# A nanobody against All1943, one mutation at a time

An arginine on one helix of All1943, a protein from the Nostocaceae, stood out in the site studied here. In the starting complex it paired with acidic side chains of a 126-residue nanobody while also lying against a phenylalanine. The binding outcomes below, like the structures, were computed and rest on no laboratory measurement.

Target sequence: MSSKNTTMLSCDWPIEQLPGLSQEEQSRLQNCGIQTTAGLVKQGKTLESRLALASRLQVHPQYVNKWIALADLARIPGVGTQYCGLLLHAGVASVAQLAQIPTHRLHKQILRLQVATLQRRDLCPAIELVQQWSQQANMVNGQQSTVNS

Starting nanobody: QVQLVESGGGSVQAGGSLRLSCAASGNTYDLYVMGWFRQAPGKEREGVAALGVLVDNKYYADSVKGRFTVSLDNAKNTVYLQMNSLKPEDTALYYCAASPQAFGDEVLEEDFYQYWGQGTQVTVSA

Modelled complex:
């Protein structure tokens, strides 16, 4: 049904905009044919493909898992490349996990993280933005990633 | 299947140091948190320390902060617990644990973890 909901609720980014990759790591991914966050998430669909990618890149599989988690979270429009790193640091590693966490618990965890590391409570995203992330995650959730668009 | 094997336990005098190791093997690629627990005789098992595998976030029980350090060697799939300034109260069977769950406000609670090692004994004499 609504192509409006599908198109409006998922973002795809050039791989070089994803935080946490060096220029060398970006180049290696691009040389493997992975140009965007959607391409990287596709590699994260199976353990076998993640291991194959890690082997081809000659990196530890945990780096691939980290990059896939960031790329997955960045699909959420309100999260994007700006907040995917914050969510990973708060303990959220996928859109599916984000969709299941109550907004107040997630906001509290992020606030705790911001106080502990930056001592800047005012830099914590507003709870309304965090609620938007949760809502968008529910719409993007992998259970409805099969294509009708 | 994930297997966790602890080592490095032993006897030490109060004030001493020990380093525990936990080697993870098997299908470890979806593990997001590794933790250390301990159980003293007659007591319930309690969380000691934990770390996130994807980012460098570490958690400690209040009773060990400043004395214990948890770390990860990704190349060896091994988690370490460096225990300094040991006290007799630290005497316990120490367990390694691992979880496929990434959300972290429960990382020092047993129910957060799916996989467990057999434990290694640490004895601290007065």
């Amino acid at each position: 049904m609504s192509s409006k909901n599908t198109t409006m609720l998922s973002c795809d980014w050039p791989i070089e905009q994803l935080p946490g990759l060096s220029q060398e790591e970006q180049s290696r991914l691009q040389n493997c044919g992975i140009q965007t966050t959607a391409g990287l998430v596709k590699q994260g669909k199976t353990l076998e493909s993640r291991l194959a990618l890690a082997s081809r890149l000659q990196v530890h599989p945990q780096y691939v898992n980290k990059w896939i988690a960031l790329a997955d979270l960045a699909r959420i429009p309100g999260v994007g490349t700006q907040y995917c790193g914050l969510l990973l640091h708060a303990g959220v590693a996928s859109v599916a996990q984000l969709a299941q966490i109550p907004t107040h618990r997630l906001h509290k965890q992020i606030l705790r993280l911001q106080v502990a590391t930056l001592q800047r409570r005012d830099l914590c995203p507003a709870i309304e933005l965090v609620q938007q992330w949760s809502q968008q995650a529910n719409m993007v959730n992998g259970q409805q990633s099969t294509v009708n668009s | 299947q994930v297997q966790l094997v602890e080592s490095g336990g032993g006897s030490v005098q109060a004030g001493g140091s020990l380093r525990l190791s936990c080697a993870a093997s098997g299908n470890t690629y979806d593990l997001y948190v590794m933790g250390w627990f301990r159980q003293a005789p007659g007591k319930e098992r309690e969380g000691v320390a934990a770390l996130g595998v994807l980012v460098d976030n570490k958690y400690y029980a209040d009773s060990v902060k400043g004395r214990f350090t948890v770390s990860l060697d990704n190349a060896k799939n091994t988690v370490y617990l460096q225990m300094n300034s040991l006290k007799p109260e630290d005497t316990a069977l120490y367990y390694c644990a691992a979880s496929p769950q990434a959300f972290g406000d429960e990382v020092l609670e047993e129910d957060f973890y799916q996989y467990w090692g057999q434990g290694t004994q640490v004895t601290v004499s007065a």

Residues are numbered sequentially along each chain, without an antibody numbering scheme. The nanobody met a largely helical surface with its three binding loops, CDR1, CDR2 and CDR3, and with framework residue Asn74. Each candidate carried one mutation in the nanobody and was compared with the reference, the best design up to that point.

## Leu54 to Thr

Leu54, in CDR2, rested against the target's Asn65, Lys66 and Leu88. The predicted effect of threonine on binding was strongly unfavorable. The candidate could not be placed reliably on the target, and the reference stood. Threonine is shorter and more polar, and probably could not fill the same space.

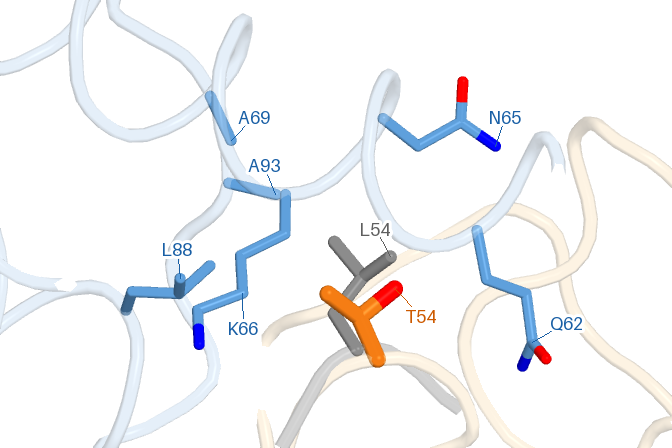
Leu54 to Thr, with the old side chain in gray, the new one in orange, and target residues including Asn65, Lys66 and Leu88 in blue. Here and below, any dashes link polar atoms that lie close in one sampled model; the text goes by what most predictions agree on, which may be fewer bonds.

## Ala102 to Val

Ala102, in CDR3, only grazed the target's Gly91, Ala93 and Gln97. The computed consequence of valine was weakened binding, so it was not kept. No dependable complex emerged. A lightly touching residue need not have room to grow, and the branched side chain may have crowded the target loop.

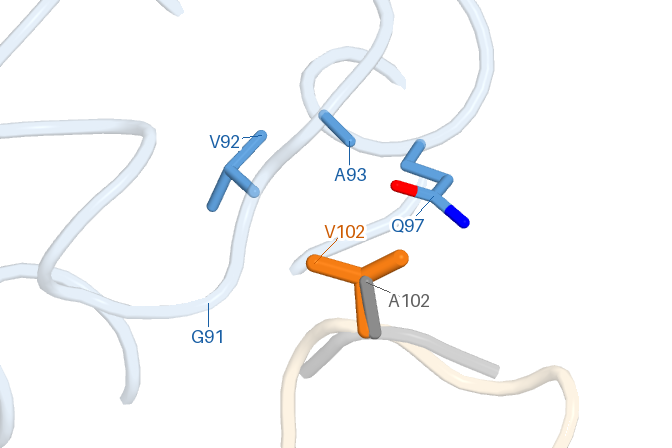
Ala102 to Val, shown with the target's Gly91, Val92, Ala93 and Gln97.

## Phe103 to Gln

Phe103, in CDR3, lay against the target's Val92, Ile101, Arg105 and Gln109, and its backbone hydrogen-bonded to that of Gly91. All told, the glutamine variant was predicted to bind more weakly and was dropped. Its position on the target was uncertain. Glutamine retains the backbone groups, so the missing ring was the likelier cause.

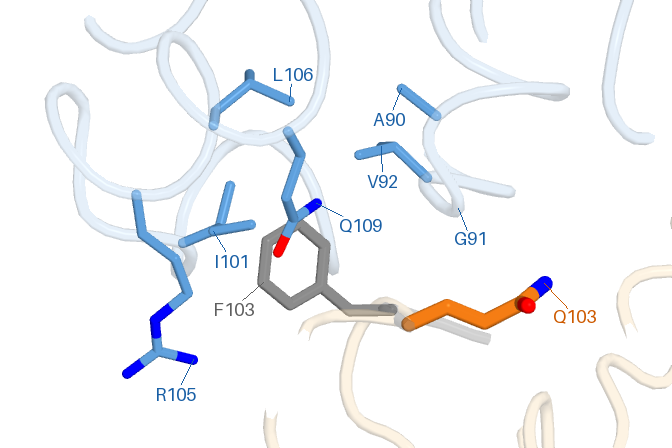
Phe103 to Gln, shown with the target's Gly91, Val92, Ile101, Arg105 and Gln109.

## Leu54 to Tyr

This candidate put tyrosine where leucine met the target's Asn65, Lys66 and Leu88. In the modelled complex, it bound far less favorably than the reference. No reliable arrangement was found, and leucine stayed. With both a smaller and a larger residue faring badly, the space appeared to demand a particular fit.

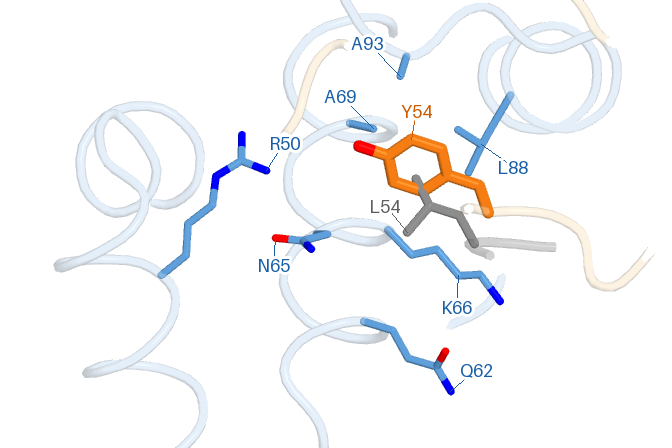
Leu54 to Tyr, shown with nearby target residues including Asn65, Lys66 and Leu88.

## Val55 to Phe

Val55, in CDR2, sat against the target's Leu88 and His89 at the end of a helix. The predicted effect of phenylalanine was highly unfavorable, and valine was retained. The model gave no trustworthy placement. The ring may have been too bulky for a spot where a compact side chain already reached the target.

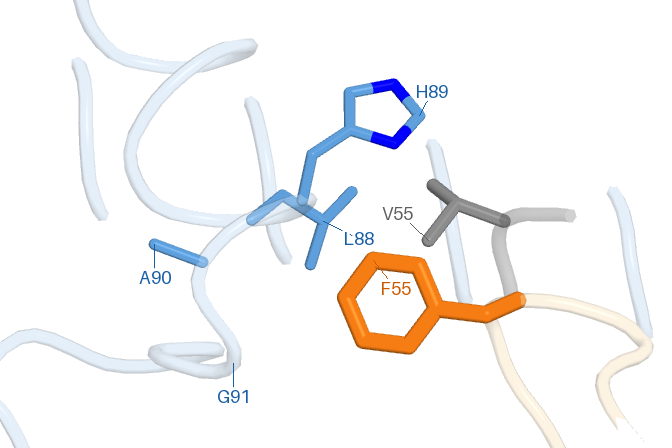
Val55 to Phe, shown with the target's Leu88, His89, Ala90 and Gly91.

## Tyr29 to Lys

Tyr29, in CDR1, covered the target's Leu47, Leu51 and Pro61, while its backbone hydrogen-bonded to Asn65. The expected consequence of lysine was greatly weakened binding. The complex was left unresolved, and the mutation was discarded. A flexible, charged chain was probably a poor cover for this hydrophobic patch, especially near the target's positive Arg50.

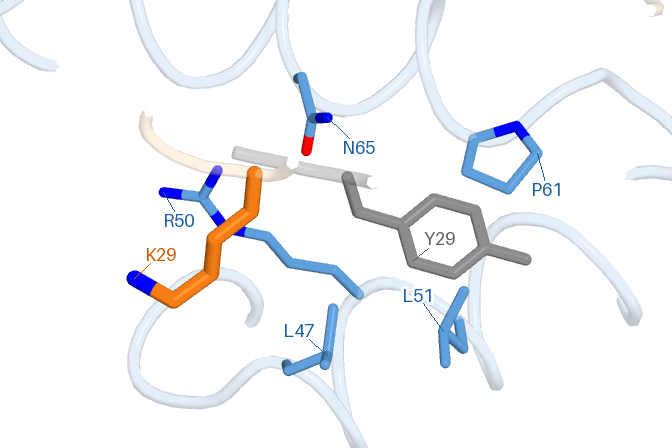
Tyr29 to Lys, shown with the target's Leu47, Arg50, Leu51, Pro61 and Asn65.

## Asp105 to Ser

The nanobody's Asp105, in CDR3, formed a salt bridge with the target's Arg105, which happens to share its number. Overall, the serine variant was predicted to bind more weakly, so aspartate remained. No binding geometry could be trusted. Removing a negative charge opposite an arginine-bearing helix plausibly cost electrostatic attraction.

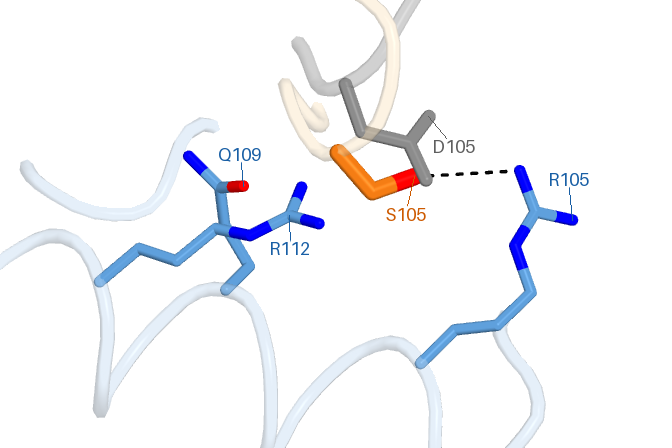
Asp105 to Ser, shown with the target's Arg105, Gln109 and Arg112.

## Asp30 to Trp

Asp30, in CDR1, made a salt bridge with the target's Arg50. In the model, the tryptophan variant bound less favorably than the reference and was set aside. It had no well-defined position on the target. The mutation both removed a charge and added bulk, and either could have been responsible.

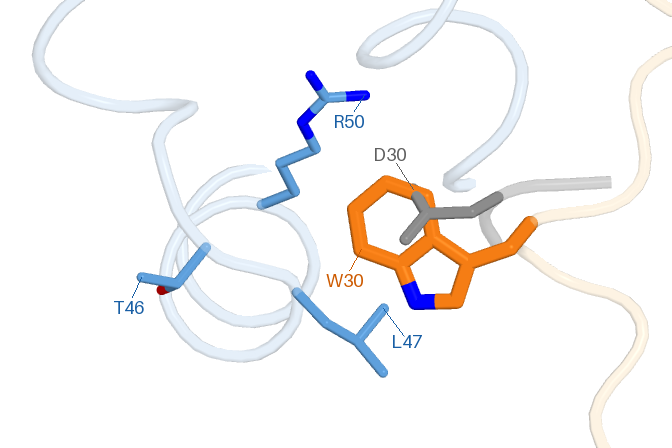
Asp30 to Trp, shown with the target's Thr46, Leu47 and Arg50.

## Leu54 to Phe

Phenylalanine, a hydrocarbon side chain like leucine, was placed at the contact with the target's Asn65, Lys66 and Leu88. Its computed effect on binding was severely unfavorable. The placement was again unreliable, and the reference was unchanged. Tyrosine's hydroxyl was therefore unlikely to explain the earlier result, since hydrophobicity in the form of a ring also fell short.

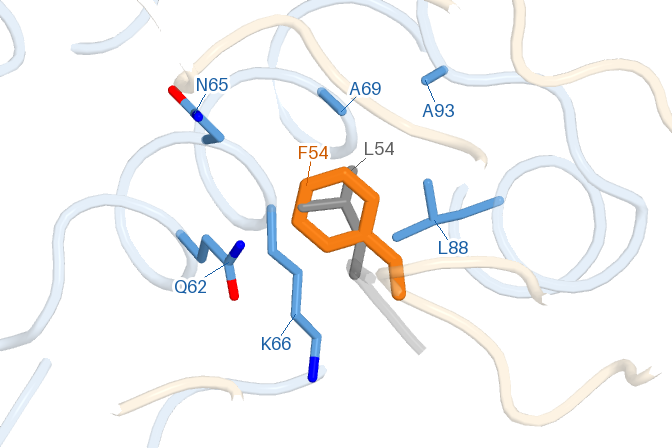
Leu54 to Phe, shown among target residues including Asn65, Lys66, Ala69 and Leu88.

## Leu54 to Gln

Glutamine offered a flexible chain of roughly leucine's volume to the same target residues, Asn65, Lys66 and Leu88. The predicted consequence was much weaker binding. No convincing complex formed, and leucine was kept. Approximate size apparently did not suffice without leucine's branched, nonpolar end.

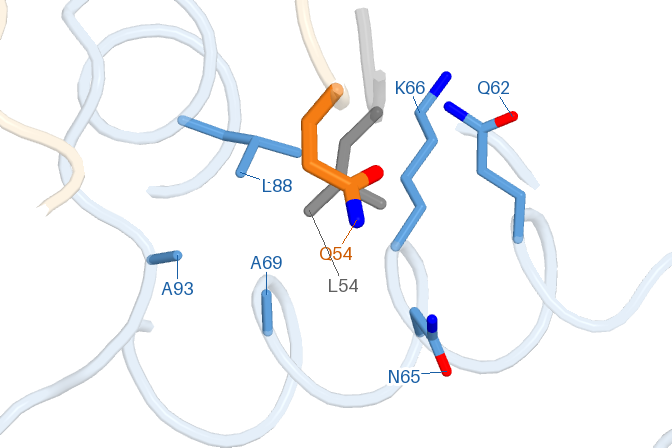
Leu54 to Gln, shown with target residues including Gln62, Asn65, Lys66 and Leu88.

## Val53 to Thr

Val53, in CDR2, leaned on the target's Gln62. On balance, the threonine variant was predicted to bind about as well as the reference, which stayed in place. Thr53 only brushed Gln62, and the salt bridge from the nanobody's Asp30 to the target's Arg50 disappeared. Threonine's similar shape probably made it tolerable. The result also suggested that this salt bridge was dispensable, making bulk the stronger suspect in Asp30 to Trp.

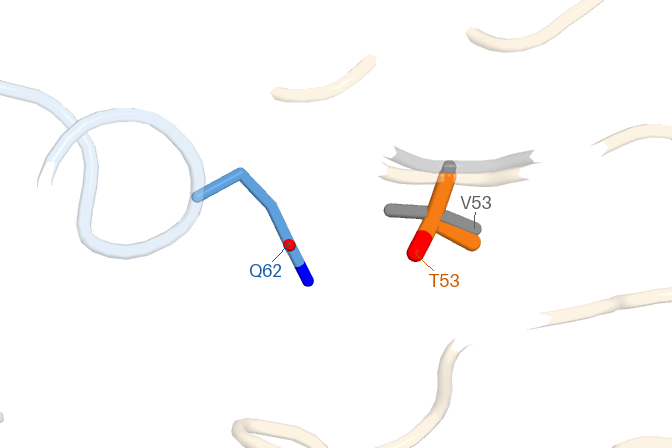
Val53 to Thr, shown with the target's Gln62.

## Gly52 to Arg

Gly52, in CDR2, had no lasting contact with the target. In the modelled complex, the arginine variant bound far more favorably and became the new reference.

Arg52 reached the target's Gly91, and the nanobody's Asn57 gained a hydrogen bond to the target's His89. The nanobody's Asp105 traded its salt bridge with the target's Arg105 for one with Arg112 and settled against Gln109. The long side chain seems to have bridged an empty gap to a loop whose glycine leaves the backbone accessible, with the other adjustments possibly contributing.

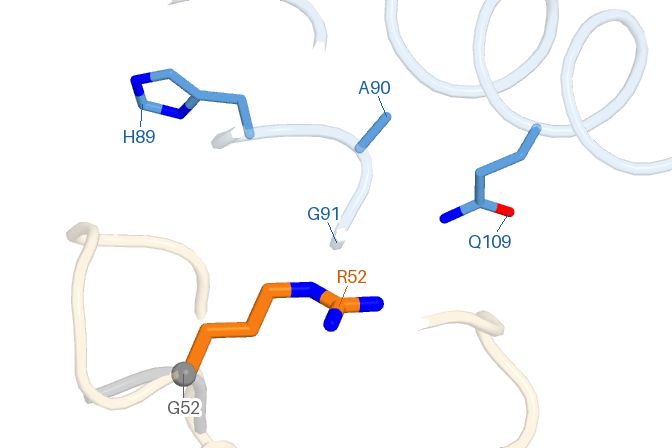
Gly52 to Arg, shown with the target's His89, Ala90, Gly91 and Gln109.

## Leu54 to Asn

In the reference now carrying Arg52, Leu54 still rested against the target's Asn65, Lys66 and Leu88. The predicted effect of asparagine was strongly unfavorable, and it was rejected. Asn54 kept only faint contact with Lys66 and Leu88 and none with Asn65. Asparagine branches like leucine but is smaller and polar. All five substitutions thus pointed to a need for leucine's shape and hydrophobicity together.

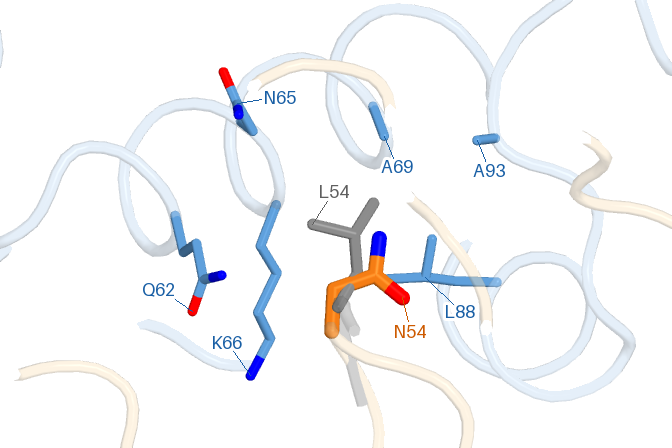
Leu54 to Asn, shown with target residues including Asn65, Lys66 and Leu88.

## Phe103 to Leu

Phe103 now lay against the target's Gly91, Val92, Ile101, Arg105, Leu106 and Gln109, with its backbone bond to Gly91 intact. The computed consequence of leucine was sharply weakened binding, so phenylalanine stayed. The candidate could not be positioned with confidence. Since neither a polar nor an aliphatic replacement served, this hollow probably favored a broad, flat ring.

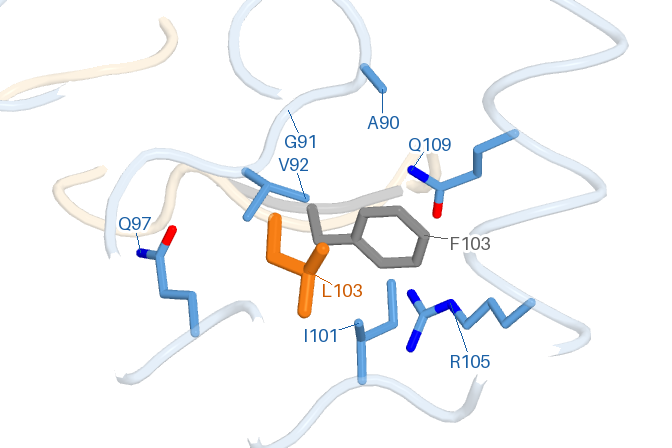
Phe103 to Leu, shown with target residues including Gly91, Val92, Ile101, Arg105 and Gln109.

## Leu31 to Ile

Leu31, in CDR1, made no persistent contact with the target. All told, the isoleucine variant was expected to bind much as the reference did, and it was not adopted. Ile31 also stayed clear of the target, so this conservative exchange presumably left the interface undisturbed.

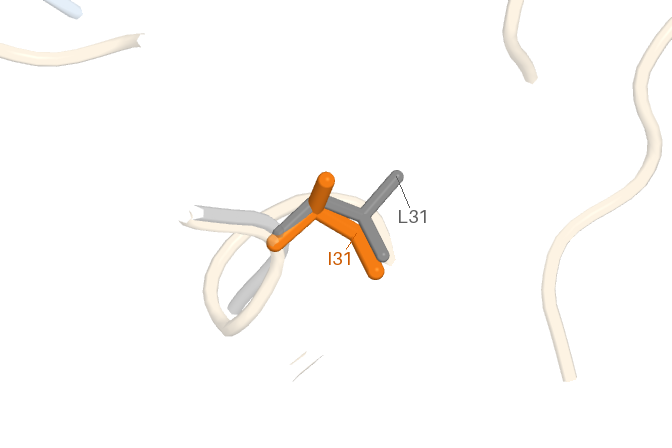
Leu31 to Ile, with no target residue close enough to be drawn.

## Arg52 to Trp

Arg52 lay against the target's Gly91. In the model, the tryptophan variant bound less favorably than the reference, and arginine was retained. Trp52 only skimmed Gly91. The nanobody's Asn57 lost its added bond to His89, Phe103 left Val92, and Asp105 left Gln109 while regaining the target's Arg105. Bulk alone apparently could not replace arginine's flexible reach and polar tip.

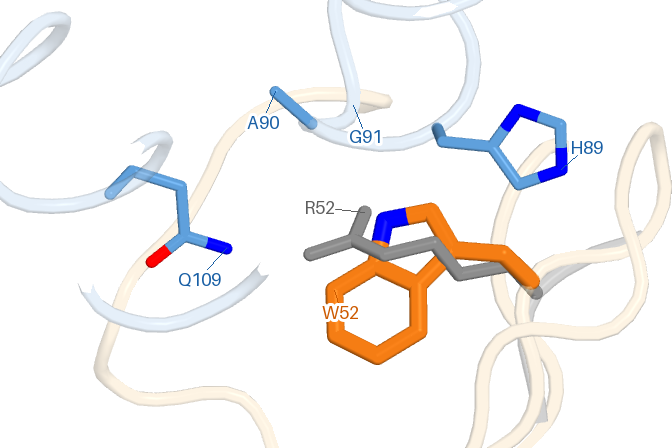
Arg52 to Trp, shown with the target's His89, Ala90, Gly91 and Gln109.

## Gly104 to Arg

Gly104, in CDR3, made glancing contact with the target's Arg105 and Gln109. The predicted effect of arginine was favorable, and this candidate became the reference.

The backbone of Arg104 hydrogen-bonded to the target's Gln109, and Arg52 gained a hydrogen bond to the backbone of the target's His89. The nanobody's Asp105 moved its salt bridge from Arg112 back to Arg105 while bonding to Arg112 through its own backbone. It lost its packing against Gln109, as Phe103 did against Val92.

Charge does not readily explain the gain, because this target helix was already positive. Since the new residue bonded through its main chain, replacing a flexible glycine may instead have steadied CDR3 in a useful shape.

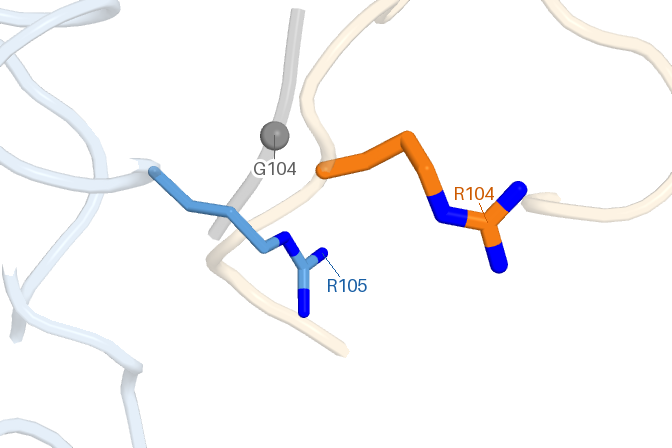
Gly104 to Arg, shown with the target's Arg105.

## The final design

The best design combined Gly52 to Arg with Gly104 to Arg. It was predicted to bind far better than the starting nanobody, with a confidently modelled interface.

Final nanobody: QVQLVESGGGSVQAGGSLRLSCAASGNTYDLYVMGWFRQAPGKEREGVAALRVLVDNKYYADSVKGRFTVSLDNAKNTVYLQMNSLKPEDTALYYCAASPQAFRDEVLEEDFYQYWGQGTQVTVSA

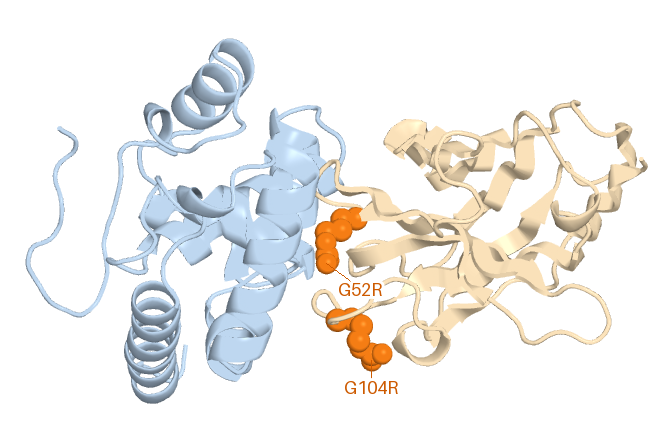
The whole final complex, with the target in pale blue, the nanobody in pale orange, and the side chains at positions 52 and 104 as orange spheres.

## What All1943 wants from a binder

The predictions favored closely fitted side chains at the nanobody's main contacts: leucine at 54 against the target's Asn65 and Lys66, compact valine at 55 against Leu88 and His89, tyrosine at 29 over Leu51 and Pro61, and phenylalanine at 103 between the Gly91 loop and the Arg105 helix. They also favored negative charge at nanobody position 105, facing the target's Arg105 and Arg112, although the exact pairing could shift.

The predicted gains came from replacing glycines that had little or no contact. Position 52 favored arginine, long enough to reach the target backbone at His89 and Gly91. Position 104 also favored arginine, perhaps for its influence on the loop. Conservative changes at 31 and 53 made little difference.

The models argued against added bulk at nanobody positions 30, 55 and 102, tryptophan at 52, lysine at 29, loss of the ring at 103, and every tested replacement of Leu54.